# Substitutions in a minibinder against Daud_0916

The target was the UPF0473 protein Daud_0916 from Desulforudis audaxviator.

Target sequence: MTMTSEEVITLIDEEGVEHDFTVLDILEVDGTEYAILIPVDDEEQEDEVVIFKFTEDDEGNEILVEIEDDEWEKVADAWQEKVGREH

Starting binder sequence: SRLMMLILYLITIPLSFQYLARKAGSEEAREYNRESIKYLRLAMRGELSEEVIKDFALEMVENLRRIAKENGFDTRIYDELEKRIKEQ

Predicted structure:
């Protein structure tokens, strides 16, 4: 990761609206990969970290799905441990 | 590099505030989450010096520790985070 370089992805919601996100990190928990994101648009009134998981749709295509609240705790715990073990 | 390490620690801060906001129902943590994301964006764009990033991160760790303690959460992870940031 460089100071002047940001990785941005565009995700389209169910209504067809495009949302741009900066990728903060990718981590693996129990064999599943997660993307930790923040919205690019600072017009948002409530900025929050968003976590998506990489999964497959019914056709086997790789897709990103926003995780549910109960999954959030597992991922947040894993992230905090990852950073706490950094040297 | 020092800057890269400071940015990694700066990423941790909004994740921690958001965790506390959700687990403790803390609106204060939610507000710090928003402020922390603002600083993270500036840092990633190269608009903040290492000194500013470090000072902000240390201030936020103190707020994380306080909110965690007030809500009965373990504070040792924030002690370690503070130590790592100070070492930069």
């Amino acid at each position: 990761m460089t100071m002047t370089s940001e990785e941005v992805i565009t995700l389209i919601d169910e209504e067809g609206v495009e949302h741009d996100f900066t990728v903060l990190d990718i981590l693996e928990v129990d064999g599943t990969e997660y993307a930790i994101l923040i919205p690019v648009d600072d017009e948002e009134q409530e900025d929050e970290v968003v976590i998506f998981k990489f999964t497959e749709d019914d056709e086997g295509n790789e897709i990103l799905v926003e995780i549910e609240d109960d999954e959030w705790e597992k991922v947040a715990d894993a992230w905090q441990e990852k950073v706490g073990r950094e040297h | 590099s020092r800057l890269m390490m400071l940015i990694l620690y700066l990423i941790t801060i909004p994740l921690s505030f958001q965790y506390l906001a959700r687990k403790a129902g803390s609106e204060e943590a939610r507000e710090y989450n928003r402020e922390s994301i603002k600083y993270l964006r500036l840092a990633m764009r190269g608009e903040l010096s290492e000194e500013v990033i470090k000072d902000f991160a240390l201030e936020m760790v103190e707020n994380l520790r306080r909110i965690a303690k007030e809500n009965g959460f373990d504070t040792r992870i924030y002690d370690e985070l503070e130590k790592r940031i100070k070492e930069q």

Nothing here was measured experimentally; all structures and binding outcomes were computational predictions.

## I to V at position 37, R to K at 41

With these substitutions, recognition of the target was predicted to deteriorate. Neither this variant nor the starting design could be placed reliably on the target, so contacts offered no explanation. The start remained the parent sequence.

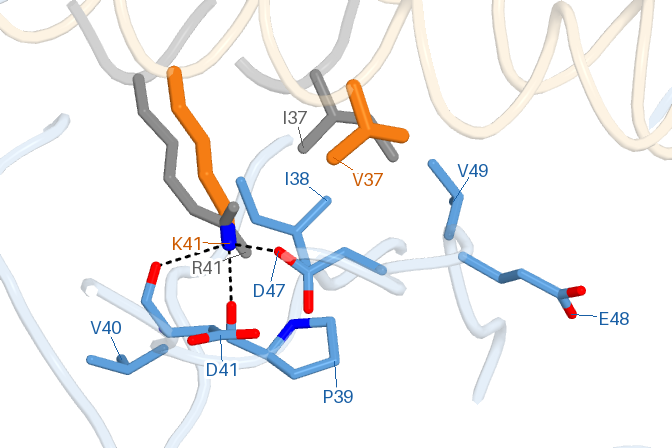
Positions 37 (I to V) and 41 (R to K) near target I38 and D47, with old side chains gray, new ones orange and target residues blue. The close-ups each come from a single predicted structure, whose polar contacts are dashed; the description keeps to bonds found in a majority of the models.

## Q to R at position 18, R to K at 30, N to A at 33, R to K at 41

This variant roughly matched the parent sequence in predicted binding and was set aside. Its placement was also uncertain.

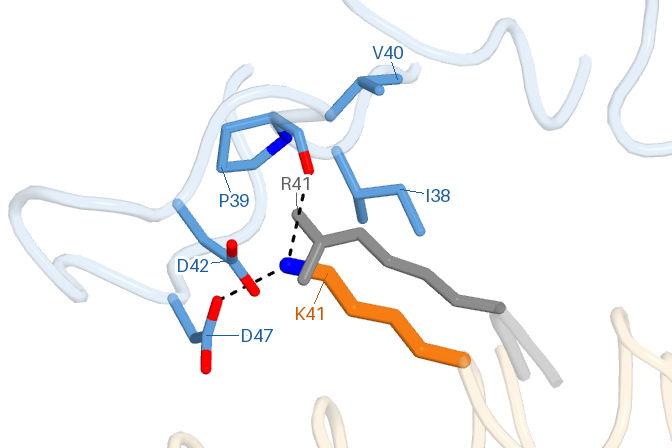
R to K at position 41, with target I38, P39 and D47.

## M to R at position 44, R to K at 45, I to K at 77

In the predictions, this variant came out far ahead, becoming the parent sequence. A credible binding arrangement emerged: binder R44 rested against target L24, while binder K77 formed salt bridges with target E73 and D77 and a backbone hydrogen bond with Q80. Binder K45 found no lasting partner.

Extra positive charge plausibly suited this acidic target, although no substitution could be credited alone.

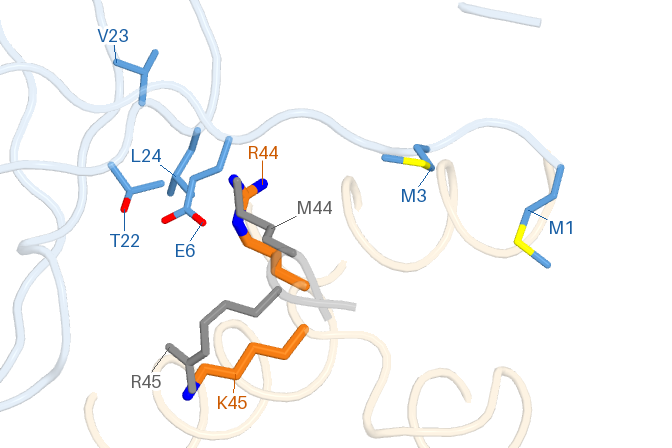
Positions 44 (M to R) and 45 (R to K), with target E6, T22 and L24.

## Y to K at position 32, R to K at 41, E to K at 87

With these lysines, the binder's modelled grip weakened, and they were dropped. Binder positions 32 and 87 made no stable contact before or after. Like the arginine, binder K41 touched target I38, hydrogen-bonded to the P39 backbone and paired with D47, but it lost contact with D41. Binder K77 also lost its salt bridge to target E73. Positive charge apparently did not help everywhere.

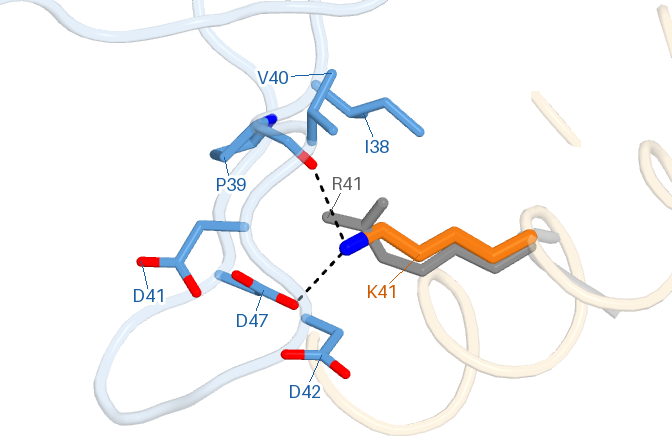
R to K at position 41, with target I38, D41 and D47.

## R to L at position 84

The prediction flagged a possible affinity gain, and the substitution was kept. Binder R84 had only grazed target G84, whereas leucine settled against it. Glycine leaves a helix backbone exposed, which a compact nonpolar side chain may cover better than a flexible, charged one. Binder M5 also gained contact with target H87.

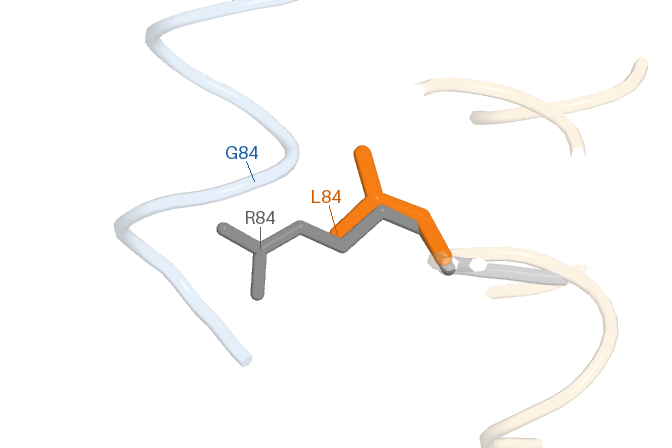
R to L at binder position 84, with target G84.

## P to F at position 14, R to K at 41

Recognition was predicted to deteriorate sharply with this pair, which was rejected. Binder P14 had nestled against target V49, but the variant had no dependable placement. The aromatic ring may have been too bulky there.

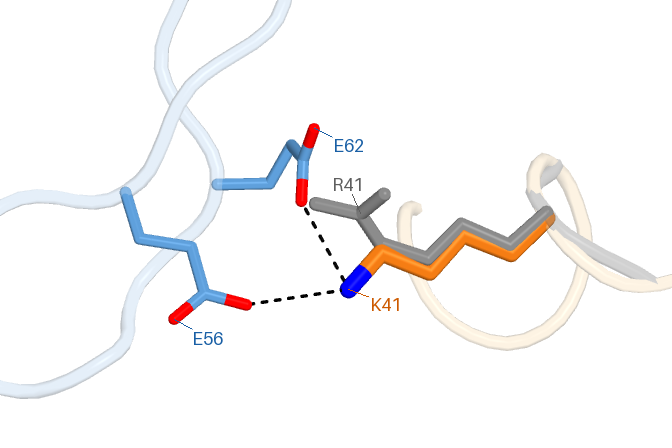
R to K at position 41, with target E56 and E62 and the old binder overlaid on the new pose.

## L to K at position 8, N to A at 33

The binder carrying these substitutions about equalled the parent sequence in predicted binding and was not retained. Binder K8 preserved leucine's contacts with target W79 and V83 and added a salt bridge to E86, as lysine's hydrocarbon stem and charged tip allow. Binder A33 gave up faint contacts with target E48 and D47. Losses elsewhere, including binder R22's salt bridge to target E48, may have offset any benefit.

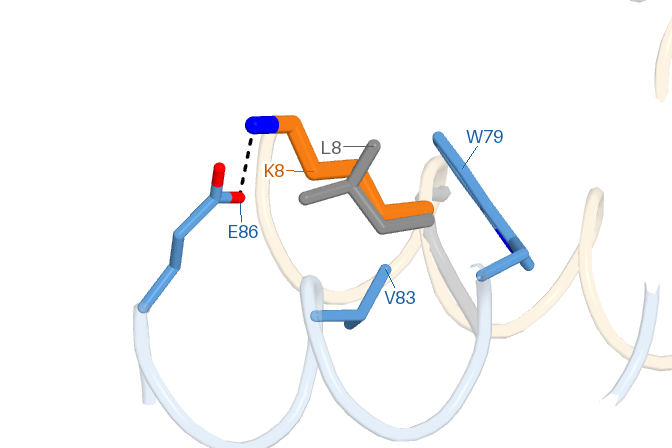
L to K at position 8, with target W79, V83 and E86.

## R to K at position 41, R to M at 44

This variant fell far behind the parent sequence in the predictions and was discarded. Binder K41 kept arginine's contacts. Binder M44 still lay against target L24 but lacked the positive charge and the hydrogen bond to the target's S5 backbone. Those losses may have mattered, though the contacts hardly explained so large a drop.

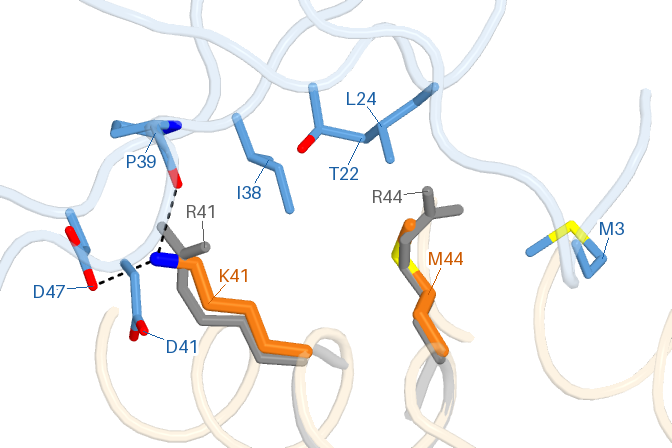
Positions 41 (R to K) and 44 (R to M), with target L24, I38 and D47.

## L to K at position 8, Y to D at 9, R to K at 30, N to A at 33

With this set, the binder was predicted to grip better and became the parent sequence. Binder K8 again paired with target E86, and binder D9 traded tyrosine's packing against target V83 for a hydrogen bond to H87. Binder K30 and A33 had no consistent partners.

The substitutions at 8 and 33 had been neutral together, so the gain seemed to require those at 9 or 30, with the contacts pointing toward 9.

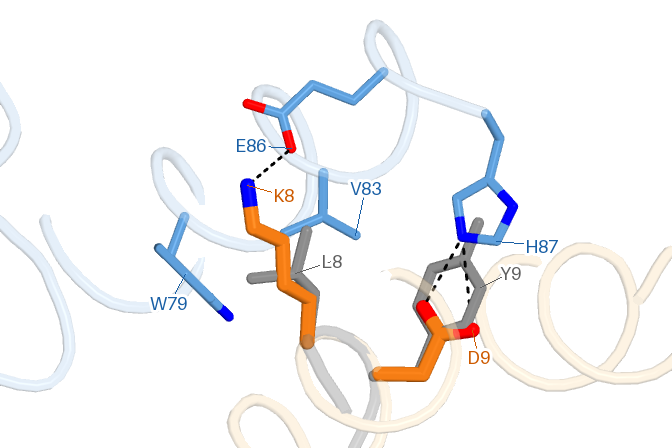
Positions 8 (L to K) and 9 (Y to D), with target V83, E86 and H87.

## R to K at position 41, N to H at 71, R to S at 76

The prediction suggested little change in affinity, and the parent sequence stayed. Binder positions 71 and 76 remained off the interface. Binder K41 added a salt bridge to target D41 but lost arginine's hydrogen bond to the V40 backbone, perhaps an even trade.

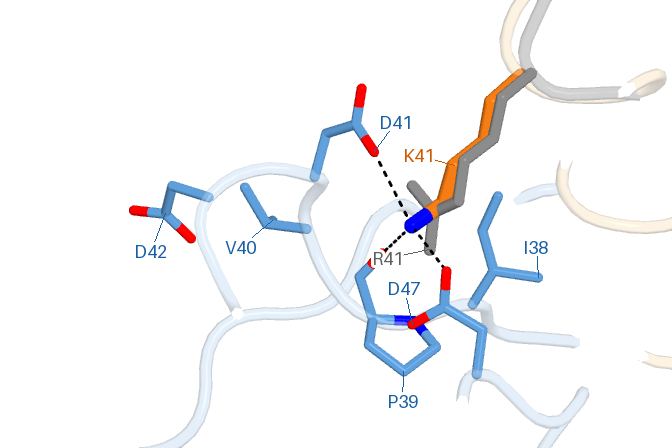
R to K at position 41, with target V40, D41 and D47.

## P to V at position 14, N to Y at 71, K to I at 77, L to R at 84

Recognition was expected to continue about unaltered, and this set was not adopted. Binder V14 maintained contact with target V49, while binder Y71 had no steady partner. Binder I77 lost the salt bridge to target D77, and binder R84 touched target V83 and G84 instead of G84 and H87. A restored salt bridge from binder R22 to target E48 may have compensated.

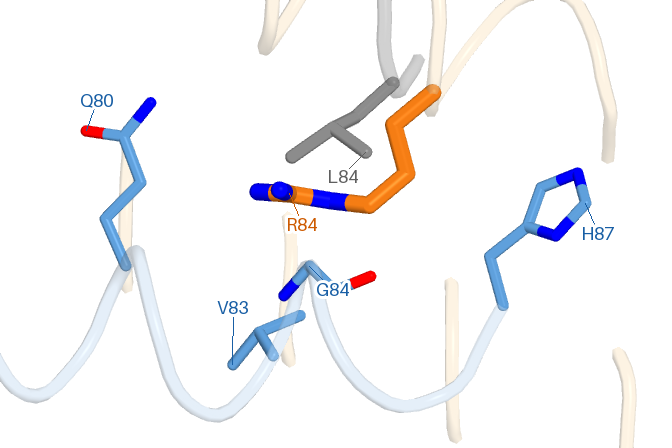
L to R at position 84, with target V83, G84 and H87.

## M to S at position 5, R to V at 22, R to I at 34

This variant greatly underperformed the parent sequence in predicted binding and was dropped. Binder position 5 lost its packing against target E86 and H87, and position 22 lost both its salt bridge to target D69 and contact with W72. The binder shifted, with its I34 touching target N61 where arginine had hydrogen-bonded to the Q45 backbone. Shorter, uncharged side chains presumably could not maintain the earlier arrangement.

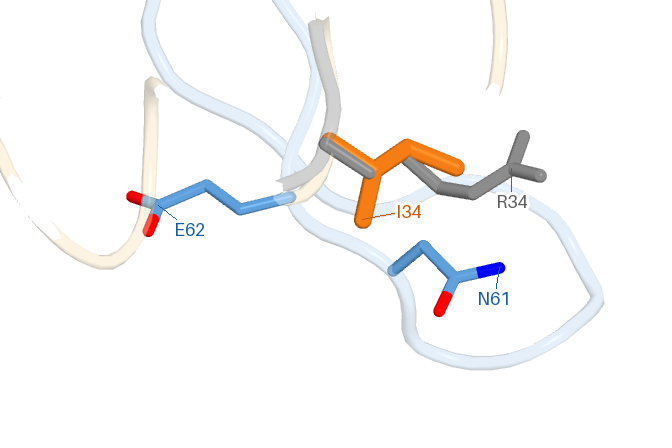
R to I at position 34, with target N61 and E62 and the old binder overlaid on the new pose.

## D to Y at position 9, R to F at 22, L to V at 40

The predictions put this variant far behind, leaving the parent sequence unchanged. The binder docked differently: position 9 moved from target H87 to S5 and E7, and position 40 from target L24 to F54. Binder F22 held neither target D69 nor W72. Replacing binder R22 had again accompanied a large loss, suggesting an anchoring role without isolating it.

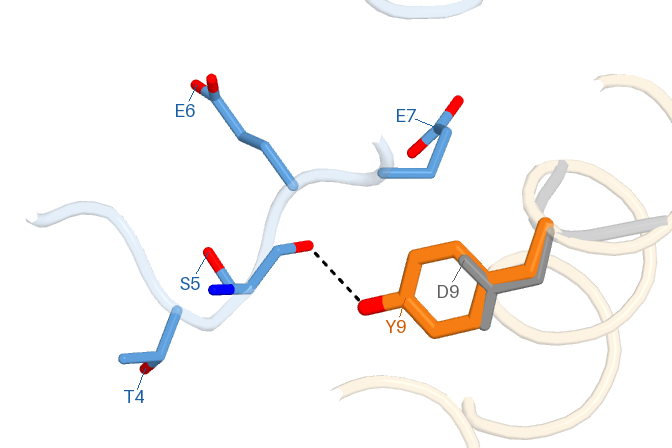
D to Y at position 9, with target S5 and E7 and the old binder overlaid on the new pose.

## P to L at position 14, L to A at 15

With this pair, the modelled grip was far worse, and the variant was rejected. No reliable placement remained. Binder P14 had touched target V49, and binder L15 had sat among target I36, V49, I51, W72 and W79. Alanine probably underfilled that hydrophobic patch, although leucine at 14 may also have crowded it.

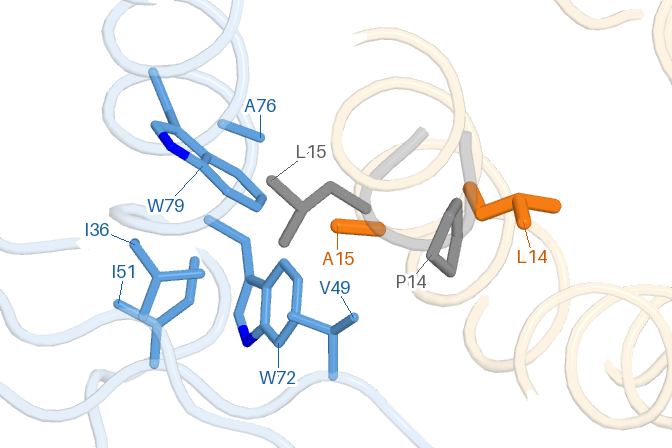
Positions 14 (P to L) and 15 (L to A), with target I36, V49, I51 and W79.

## K to A at position 8, P to V at 14, Y to F at 19, R to K at 41

The prediction flagged a possible affinity loss, so the parent sequence stood. Binder A8 kept target V83 but lost W79 and the E86 salt bridge. Binder F19 still packed against target W72 and E73 but lacked the hydroxyl that had hydrogen-bonded to E73. These losses seemed the likelier causes, since binder V14 and K41 largely preserved earlier contacts.

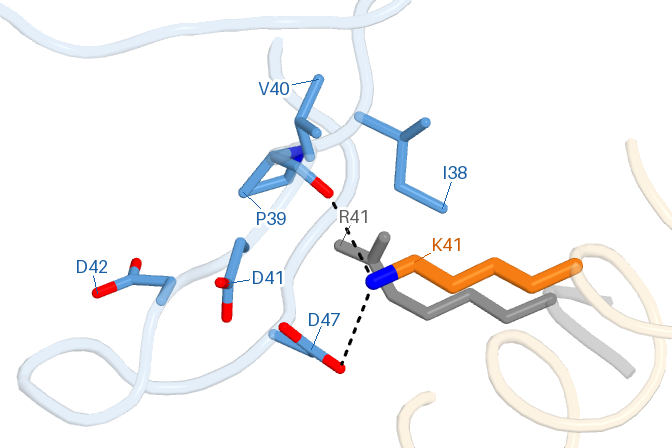
R to K at position 41, with target I38, P39 and D47.

## R to K at position 41

With this substitution alone, predicted recognition was essentially unchanged, and it was not kept. Binder K41 retained target I38, P39 and D47, exchanging the V40 backbone hydrogen bond for a salt bridge to E44. Either basic residue seemed to serve, suggesting that earlier losses owed more to the accompanying substitutions.

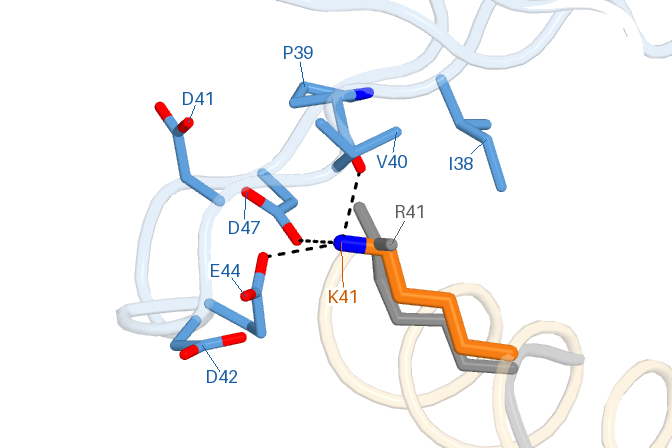
R to K at position 41, with target V40, E44 and D47.

## I to V at position 37, R to K at 41

The binder carrying this pair outperformed the parent sequence in predicted binding and replaced it. Binder V37 touched target I38 instead of V49 while keeping D47 and E48. Nearby, binder R34 gained a salt bridge to target E48, and binder K38 reached target D47.

Because lysine at 41 was neutral alone, valine appeared responsible, perhaps by letting the helix settle closer. The same pair had hurt the starting design, so its benefit evidently depended on the surrounding sequence.

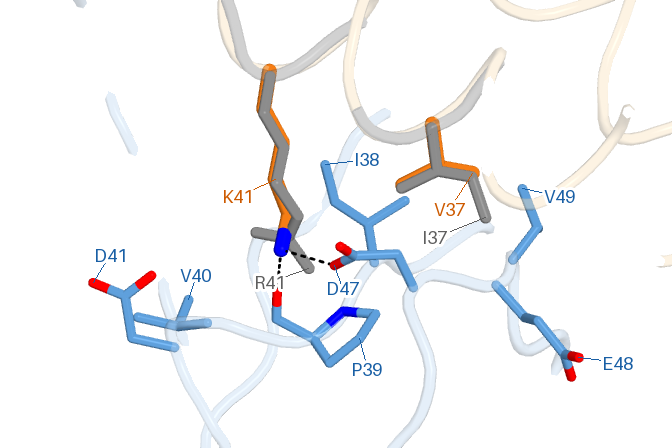
Positions 37 (I to V) and 41 (R to K), with target I38, D47, E48 and V49.

## M to K at position 5, L to W at 15

This variant came out far behind in the predictions and was discarded. It could not be positioned with confidence. Tryptophan probably overfilled binder L15's site among target I36, V49, I51 and W79, though replacing binder M5, which had lain against target E86 and H87, may have contributed.

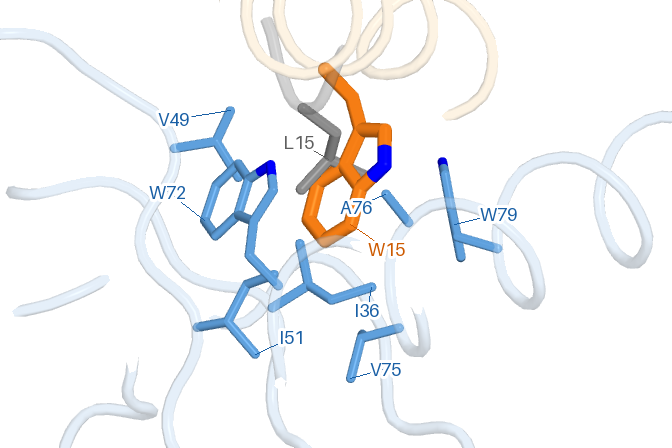
L to W at position 15, with target I36, V49, I51 and W79.

## What this target wants from a binder

The best design was the variant that brought V37 and K41 into the parent sequence. It was predicted to bind far better than the start, with a confidently modelled interface.

Final sequence: SRLMMLIKDLITIPLSFQYLARKAGSEEAKEYARESVKYLKLARKGELSEEVIKDFALEMVENLRRIAKENGFDTRKYDELEKLIKEQ

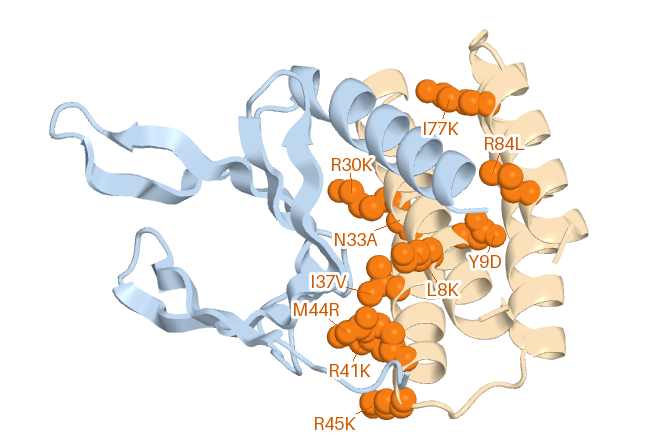
The final complex, with the target pale blue, the binder pale orange and side chains that differ from the start as orange spheres.

The predictions favored a closely fitted hydrophobic center: binder L15 against target I36, V49, I51 and W79, a compact proline or valine at binder position 14, and binder V37 and L40 against target I38.

Around it, they favored basic side chains facing acids: binder K8 to target E86, R22 to D69, R34 to E46 and E48, and lysine or arginine at 41 to D47. Arginine appeared preferable to methionine at binder position 44, while binder K77, paired with target E73 and D77, was replaceable in one combination. Binder M5, D9 and L84 covered the target's end from G84 to H87.

Although the evidence came from combined substitutions, the predictions argued against enlarging binder position 14 to leucine or phenylalanine, making L15 much smaller or larger, or replacing R22 or R44 with nonpolar residues.